# Mutating a nanobody against a RelE/ParE family toxin

Our target was a type II toxin-antitoxin system RelE/ParE family toxin from a Xanthomonadales bacterium.

Target sequence: MKVEITESAQADLEHGADYYLGAGGLALANRFVDDFERCLGLVASHPEIGSRWVARSRRLPLRQFPYSVVYRIDPEFVLILAIAHHRRDPTDIEKGLPT

Starting nanobody, numbered sequentially along the chain: QVQLQESGGGSVQPGGSLTLSCAASGYNFSIRSYGWFRQAPGKENEGVAAIRVRSGSTTYADSVKGRFTISRDNAKDTVYLRMNSLKPEDTAIYYCASTLPGRTREGEYDYWGQGTQVTVSS

Modelled complex:
């Protein structure tokens, strides 16, 4: 199944990669992005793999980082809505999701 | 992991055209920016063209502006470099590379292809 990424989710990814680049250099930032890309492959192959979550979304946690991929299953594709740190308030994330 | 495979290199006379292809394998094509680099004998590696992930905006080295066009086809997970009006000084090994998401600085290209030779001679 095709995976699409919202502008907001891309910004989340870039922010996370920049944070880990500053914290541990290129190797750490690459691990974060690779973990996210692993999650993209999983939701592309198994769209129902993530737990049901707010606003008709699903979430799938990264393996090595305290973030989750928030996504929605549409008829033709999976839409990545956010890459949310586990400490973020679910209501703040829900406010940013498209209708 | 991203794996990058260049193709389309070869020999051509001055004024000729070639199109290079860079096939990316894996599920991460659409979240990265891509660039083309070249290394001529006795010269440093130089950036030729880049295309940003979301905006699709392109940048070019001054030496190739108006002659080369970078493009991407997300349906085929492929980046292209169309090269027109080729000159002997374009002779080099051409490499495709990908960045961290949202970055296009040369020092942050992490994944590189093996390179494809382009030779422009009479």
């Amino acid at each position: 199944m095709k995976v699409e990424i919202t502008e907001s989710a891309q910004a989340d990814l870039e922010h996370g990669a920049d944070y880990y680049l500053g914290a541990g250099g290129l190797a750490l930032a690459n691990r974060f992005v690779d973990d996210f890309e692993r999650c993209l492959g999983l939701v592309a192959s198994h769209p129902e793999i993530g737990s049901r979550w707010v606003a008709r979304s699903r979430r799938l946690p990264l393996r090595q980082f305290p973030y989750s991929v928030v996504y929605r299953i549409d008829p033709e594709f999976v839409l990545i809505l956010a890459i949310a740190h586990h400490r973020r308030d679910p209501t703040d994330i829900e406010k940013g999701l498209p209708t | 992991q991203v794996q990058l495979q260049e193709s389309g290199g070869g020999s051509v006379q001055p004024g000729g055209s070639l199109t290079l292809s860079c096939a990316a394998s894996g599920y991460n094509f659409s979240i990265r920016s891509y660039g083309w680099f070249r290394q001529a004998p006795g010269k440093e590696n130089e950036g030729v063209a880049a295309i940003r992930v979301r905006s699709g905006s392109t940048t070019y080295a001054d030496s190739v502006k108006g002659r080369f066009t970078i493009s991407r086809d997300n349906a085929k997970d492929t980046v292209y470099l169309r090269m027109n009006s080729l000159k002997p000084e374009d002779t080099a090994i051409y490499y495709c590379a990908s960045t961290l998401p949202g970055r296009t600085r040369e020092g942050e290209y992490d994944y590189w292809g093996q390179g494809t030779q382009v030779t422009v001679s009479s």

All the structures and binding outcomes you will meet here came from a model, and none was measured.

## 1. Y27L

We began in the nanobody's CDR1, with leucine replacing a tyrosine that rested against G41 in a target helix. Compared with the starting design, our reference, predicted binding was unchanged. Leucine only grazed the target's E37, so the ring's contact was probably dispensable. We kept the reference.

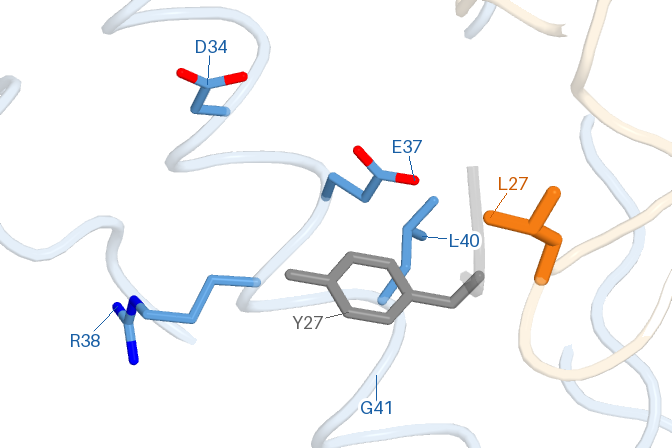
Y27L near target residues E37, L40 and G41, with the old side chain gray, the new one orange and the target's residues blue. Only one of the repeated predictions is pictured each time, with dashes for its possible hydrogen bonds; the description keeps to bonds found in a majority of the models.

## 2. L100Q

Over in CDR3, L100 lay against the target's L26, A29 and N30. With glutamine there, the candidate underperformed badly in silico. The model could not place it with confidence, plausibly because a polar amide suits this largely nonpolar patch poorly.

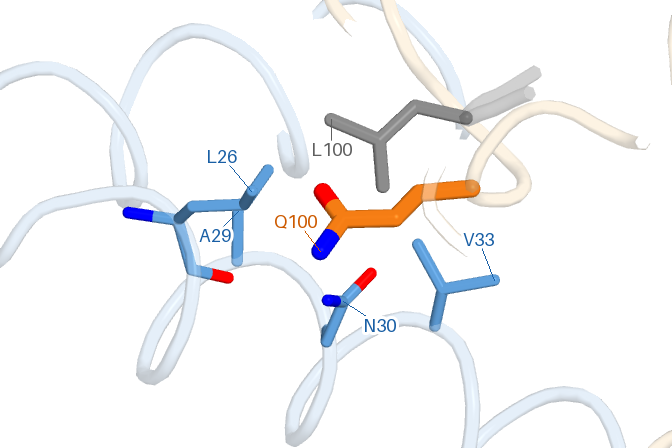
L100Q with target residues L26, A29, N30 and V33.

## 3. N28A

This mutation trimmed a CDR1 asparagine that touched and hydrogen-bonded to the target's E37. Predicted binding was greatly improved, and the candidate became the reference.

Alanine gave up the hydrogen bond but still touched E37. Meanwhile, the nanobody's Y27, R32 and R54 gained contacts with the target's L40, V33 and T6 backbone, respectively. Perhaps the smaller side chain let the surfaces settle together.

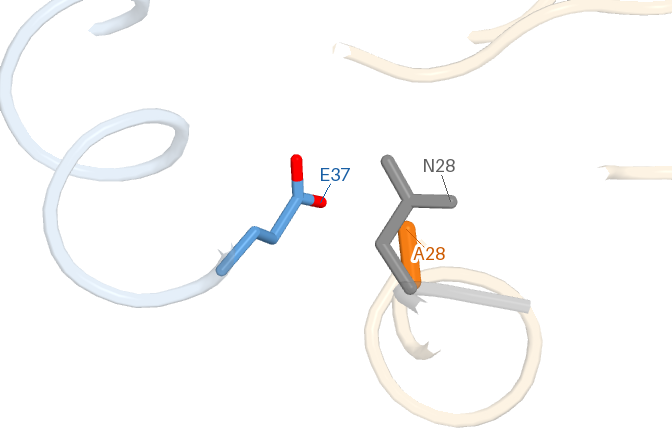
N28A beside target residue E37.

## 4. G107I

Working now from N28A, we come to a CDR3 glycine that just brushed the target's L26. Isoleucine here was predicted to be deleterious. It did pack against the target's L21 and L26, but the nanobody's R32 lost touch with target V33. The loop may need glycine's flexibility more than extra packing.

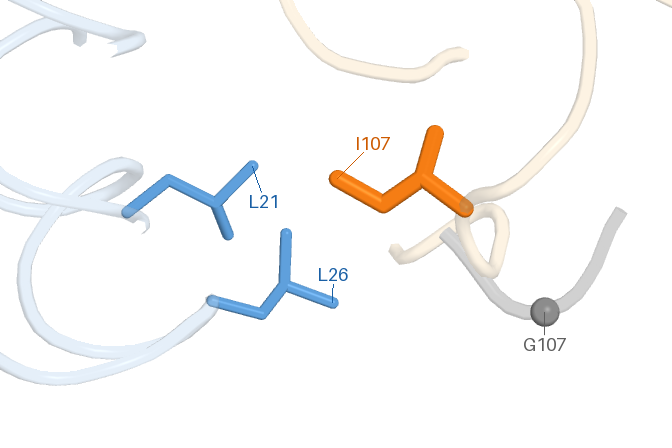
G107I with target residues L21 and L26.

## 5. R54K

In CDR2, R54 hydrogen-bonded to the target backbone at I5 and T6, formed a salt bridge with E7 and leaned on Q10. Swapping it for lysine was predicted to be neutral. Lysine kept the I5 bond and packed on I5 and Q10, suggesting that the T6 bond and the salt bridge mattered little. The reference stood.

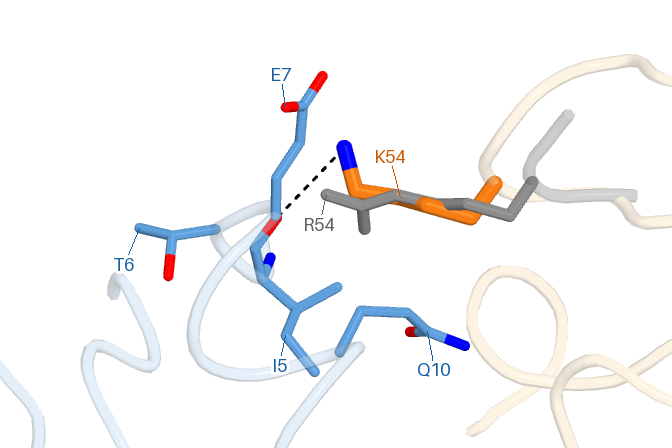
R54K with target residues I5, T6, E7 and Q10.

## 6. Y111R

Y111, in CDR3, touched the target's N30 and hydrogen-bonded to its D34. What about arginine? By the model, this candidate was less likely to bind. The new arginine formed a salt bridge with D34, but the nanobody's R32 lost its own bridge to that residue, along with its contact with target V33. The two arginines may have competed for one partner.

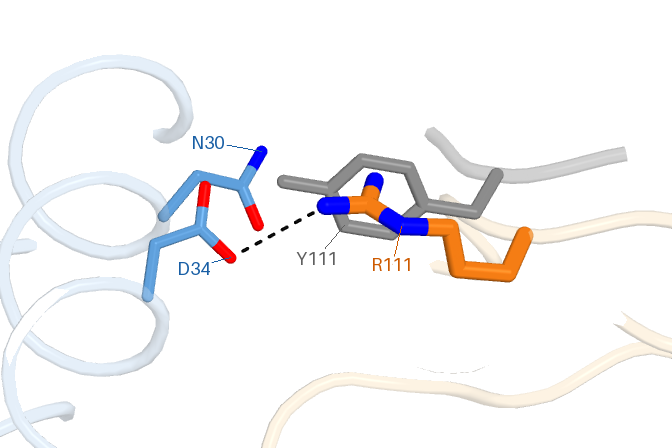
Y111R with target residues N30 and D34.

## 7. Y111L

The same tyrosine, with its contacts to target N30 and D34, next became leucine. Predicted binding was reduced. Leucine found no lasting contact, and the nanobody's L100 also slipped off N30. Taken with the arginine result, this suggested that tyrosine's combination of ring and hydroxyl suited the site.

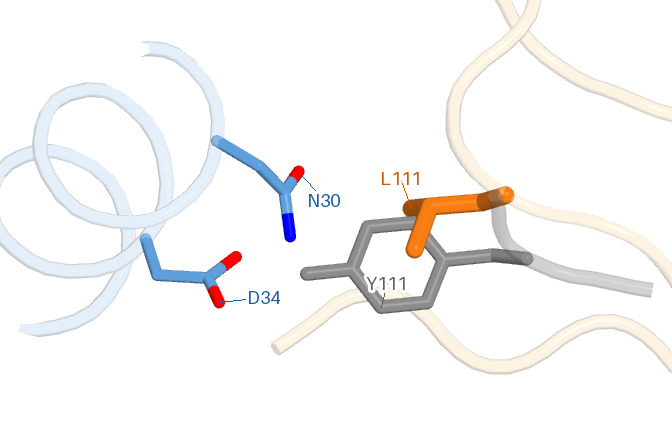
Y111L with target residues N30 and D34.

## 8. I31S

Back in CDR1, I31 packed against the target's L13, F36 and E37, while its backbone hydrogen-bonded to Q10. Serine was predicted to be strongly deleterious, and no reliable binding geometry emerged. A small, polar side chain presumably left the hydrophobic surface of L13 and F36 uncovered.

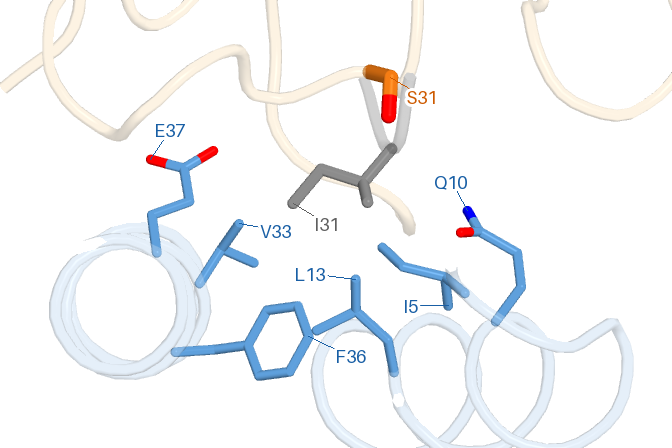
I31S with target residues Q10, L13, F36 and E37.

## 9. R32L

Next door, leucine replaced R32, which touched the target's V33 and formed salt bridges with D34 and E37. This candidate underperformed the reference in silico.

Leucine made no stable contact, and the nanobody shifted. Its G26, Y27 and S30 formed hydrogen bonds with the target's K2 and V3, while its I31 left target Q10, L13 and F36. The salt bridges had probably helped hold CDR1 in position.

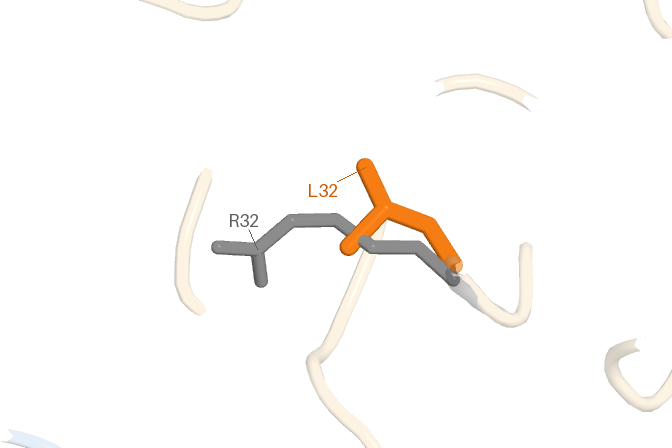
Close-up of the nanobody's R32L mutation.

## 10. A28K

Here lysine replaced the CDR1 alanine that sat against the target's E37. The candidate was far less likely to bind, by the model, and had no trustworthy placement. You might expect lysine to pair with glutamate, but alanine had also beaten asparagine here, so limited room was the likelier constraint.

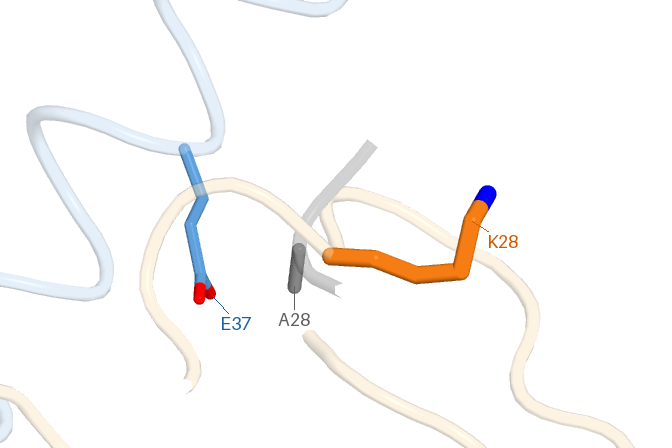
A28K beside target residue E37.

## 11. R54T

We returned to the CDR2 arginine that contacted the target's I5, T6, E7 and Q10, this time with threonine. Predicted binding was essentially unchanged. Threonine instead touched and hydrogen-bonded to target E14, which the nanobody's P101 now reached too. The position apparently needed neither length nor charge. N28A remained the reference.

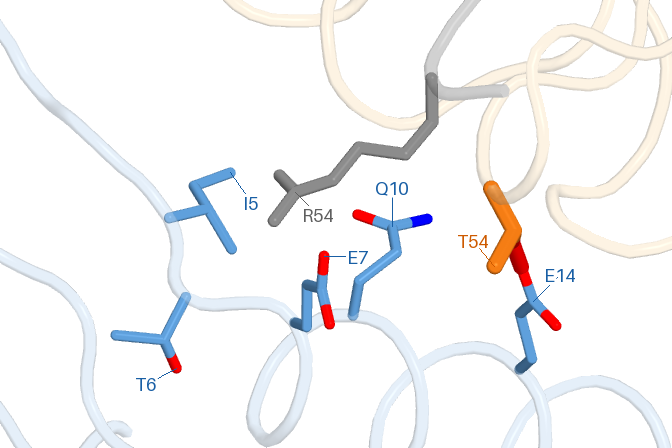
R54T with target residues I5, E7, Q10 and E14.

## 12. I31H

Histidine now took the place of the CDR1 isoleucine nestled against target L13, F36 and E37. Predicted binding was sharply reduced, and the model found no convincing arrangement. Histidine offered more bulk than serine, but its flat, polar ring was probably a poor match for this hydrophobic spot.

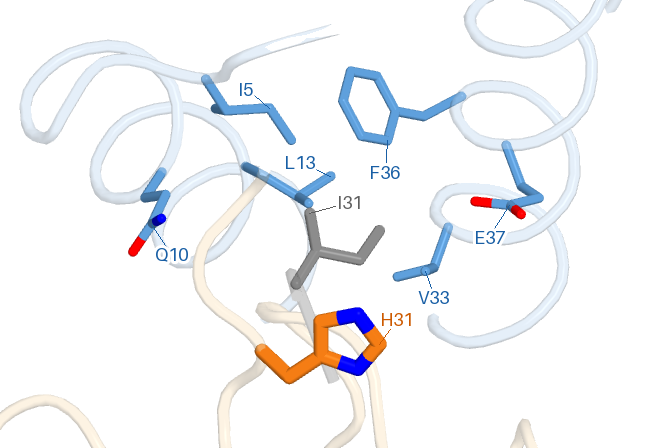
I31H with target residues L13, V33, F36 and E37.

## 13. R103F

R103, in CDR3, formed a salt bridge with the target's D18 and lay against L21. Changing it to phenylalanine made the candidate less likely to bind, by the model. The ring packed on target A17, A29 and V33 instead, which seemingly did not make up for the lost charge pair.

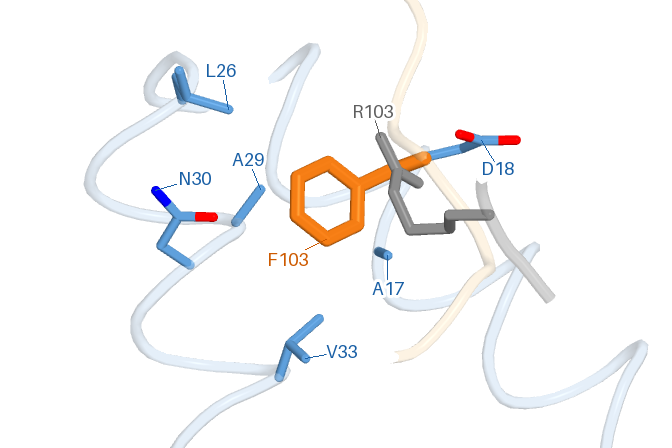
R103F with target residues A17, D18, A29 and V33.

## 14. D110F

Farther along CDR3, D110 touched the target's L26 and N30 and hydrogen-bonded to N30. With phenylalanine there, the candidate outperformed the reference by a wide margin in silico, and N28A+D110F became the new reference.

The ring covered target L26, A27 and N30, and the nanobody's Y111 gained packing against target D34. A nonpolar ring probably suited the leucine and alanine better than a charged carboxylate, even at the price of a hydrogen bond.

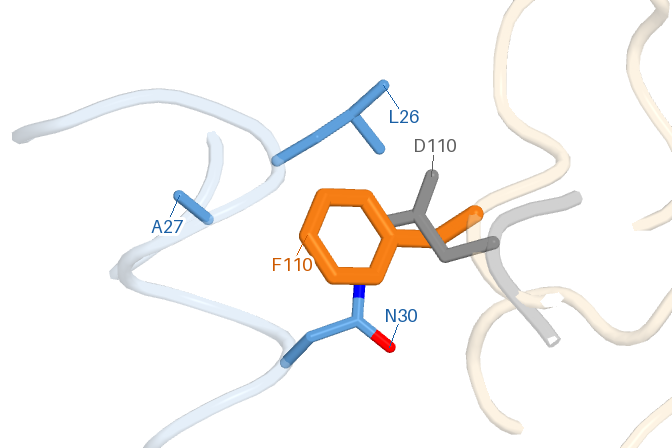
D110F with target residues L26, A27 and N30.

## 15. I31N

In this new background, I31 still packed on the target's L13, F36 and E37. Asparagine in its place was predicted to be highly deleterious, leaving the complex without a confident structure. Asparagine is fairly close to isoleucine in size, so polarity again looked like the problem.

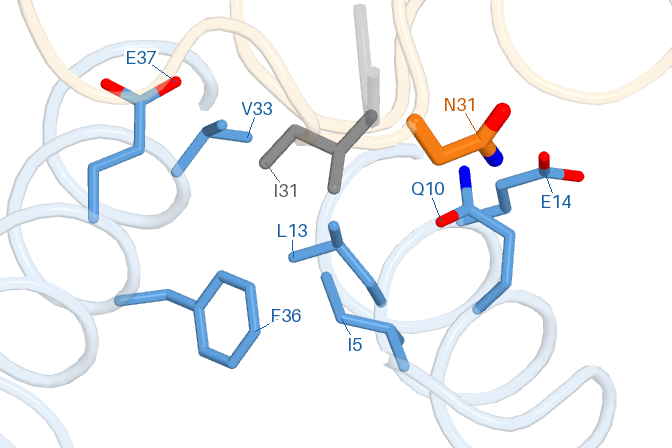
I31N with target residues Q10, L13, F36 and E37.

## 16. R32G

By now, the nanobody's R32 hydrogen-bonded to target N30 as well as contacting V33, D34 and E37. Glycine removed that side chain entirely. Predicted binding fell steeply, and the model could not settle on a placement. As with leucine, the salt bridges were no longer possible, and glycine may also have loosened CDR1.

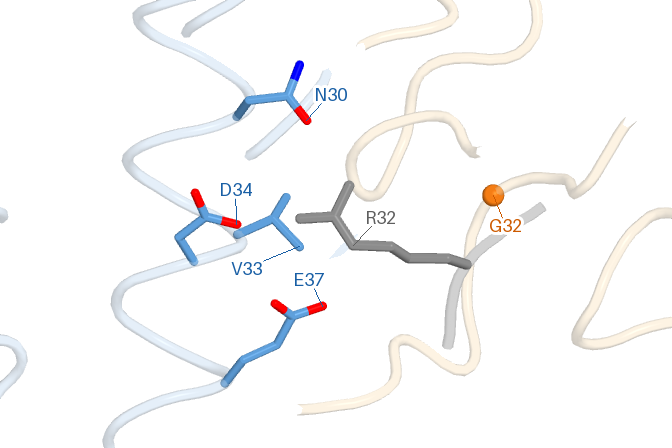
R32G with target residues N30, V33, D34 and E37.

## 17. L100I

This mutation exchanged leucine for its isomer in CDR3, where it now touched target L21, A29 and N30. The candidate underperformed in silico. Isoleucine kept those contacts and added target A17 and V33, although the nanobody's E108 lost target L26. The contacts gave no clear explanation, but branching nearer the backbone may have strained the loop.

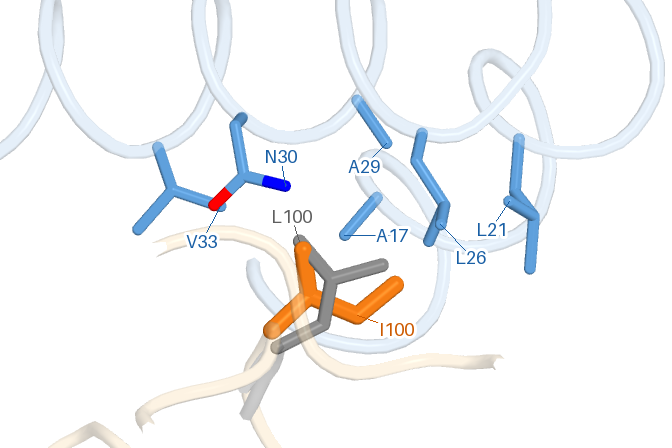
L100I with target residues A17, L21, A29, N30 and V33.

## 18. I31V

Valine took one carbon from the CDR1 isoleucine that packed against target L13, F36 and E37. The mutation was predicted to be neutral, so the reference stayed. Valine lost F36 and E37, but kept L13 and the backbone bond to target Q10, which it now also packed against. Unlike the three polar replacements, it apparently preserved enough hydrophobic contact.

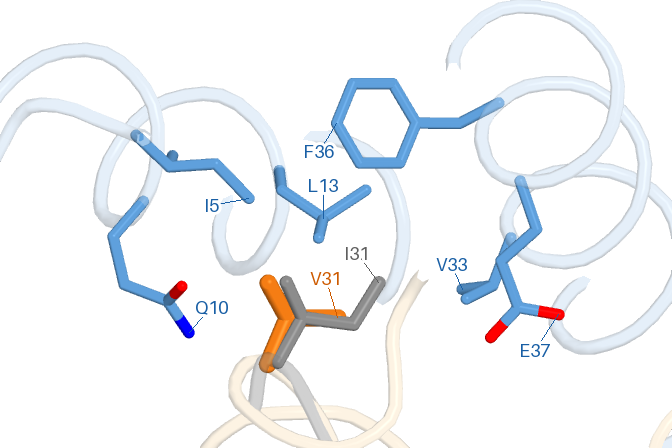
I31V with target residues Q10, L13, F36 and E37.

## What this target wants

The best design was N28A+D110F. It had a confidently modelled interface and far outperformed the starting nanobody in silico.

Final sequence: QVQLQESGGGSVQPGGSLTLSCAASGYAFSIRSYGWFRQAPGKENEGVAAIRVRSGSTTYADSVKGRFTISRDNAKDTVYLRMNSLKPEDTAIYYCASTLPGRTREGEYFYWGQGTQVTVSS

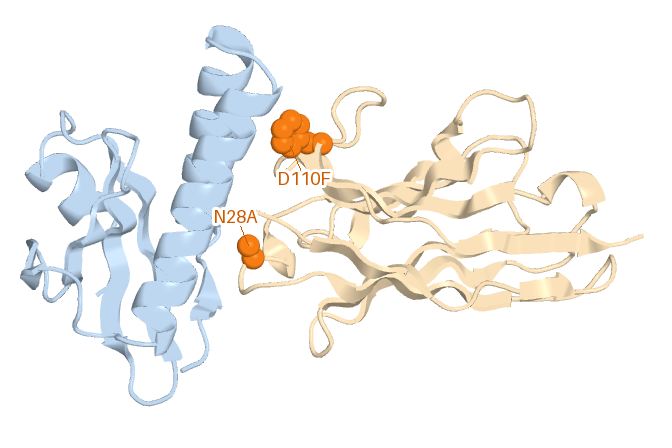
The final complex, with the target pale blue, the nanobody pale orange and the mutated side chains as orange spheres.

So what should you take away? The predictions favored nonpolar side chains at three nanobody positions facing the target's helices: isoleucine or valine at 31 against L13, leucine at 100 against L21 and A29, and phenylalanine at 110 over L26 and A27. They also favored a small alanine at nanobody position 28, beside target E37.

For the target's acidic residues, the model preferred to keep the nanobody's R32 paired with D34 and E37, its R103 with D18, and its Y111 with D34. Nanobody positions 27 and 54 tolerated the replacements tried.

The predictions argued against polar residues at nanobody positions 31 and 100, lysine at 28, bulk at 107, and giving up R32, R103 or Y111. Extra contacts alone were no guide to predicted binding: the side chain's size, shape and polarity had to suit the site.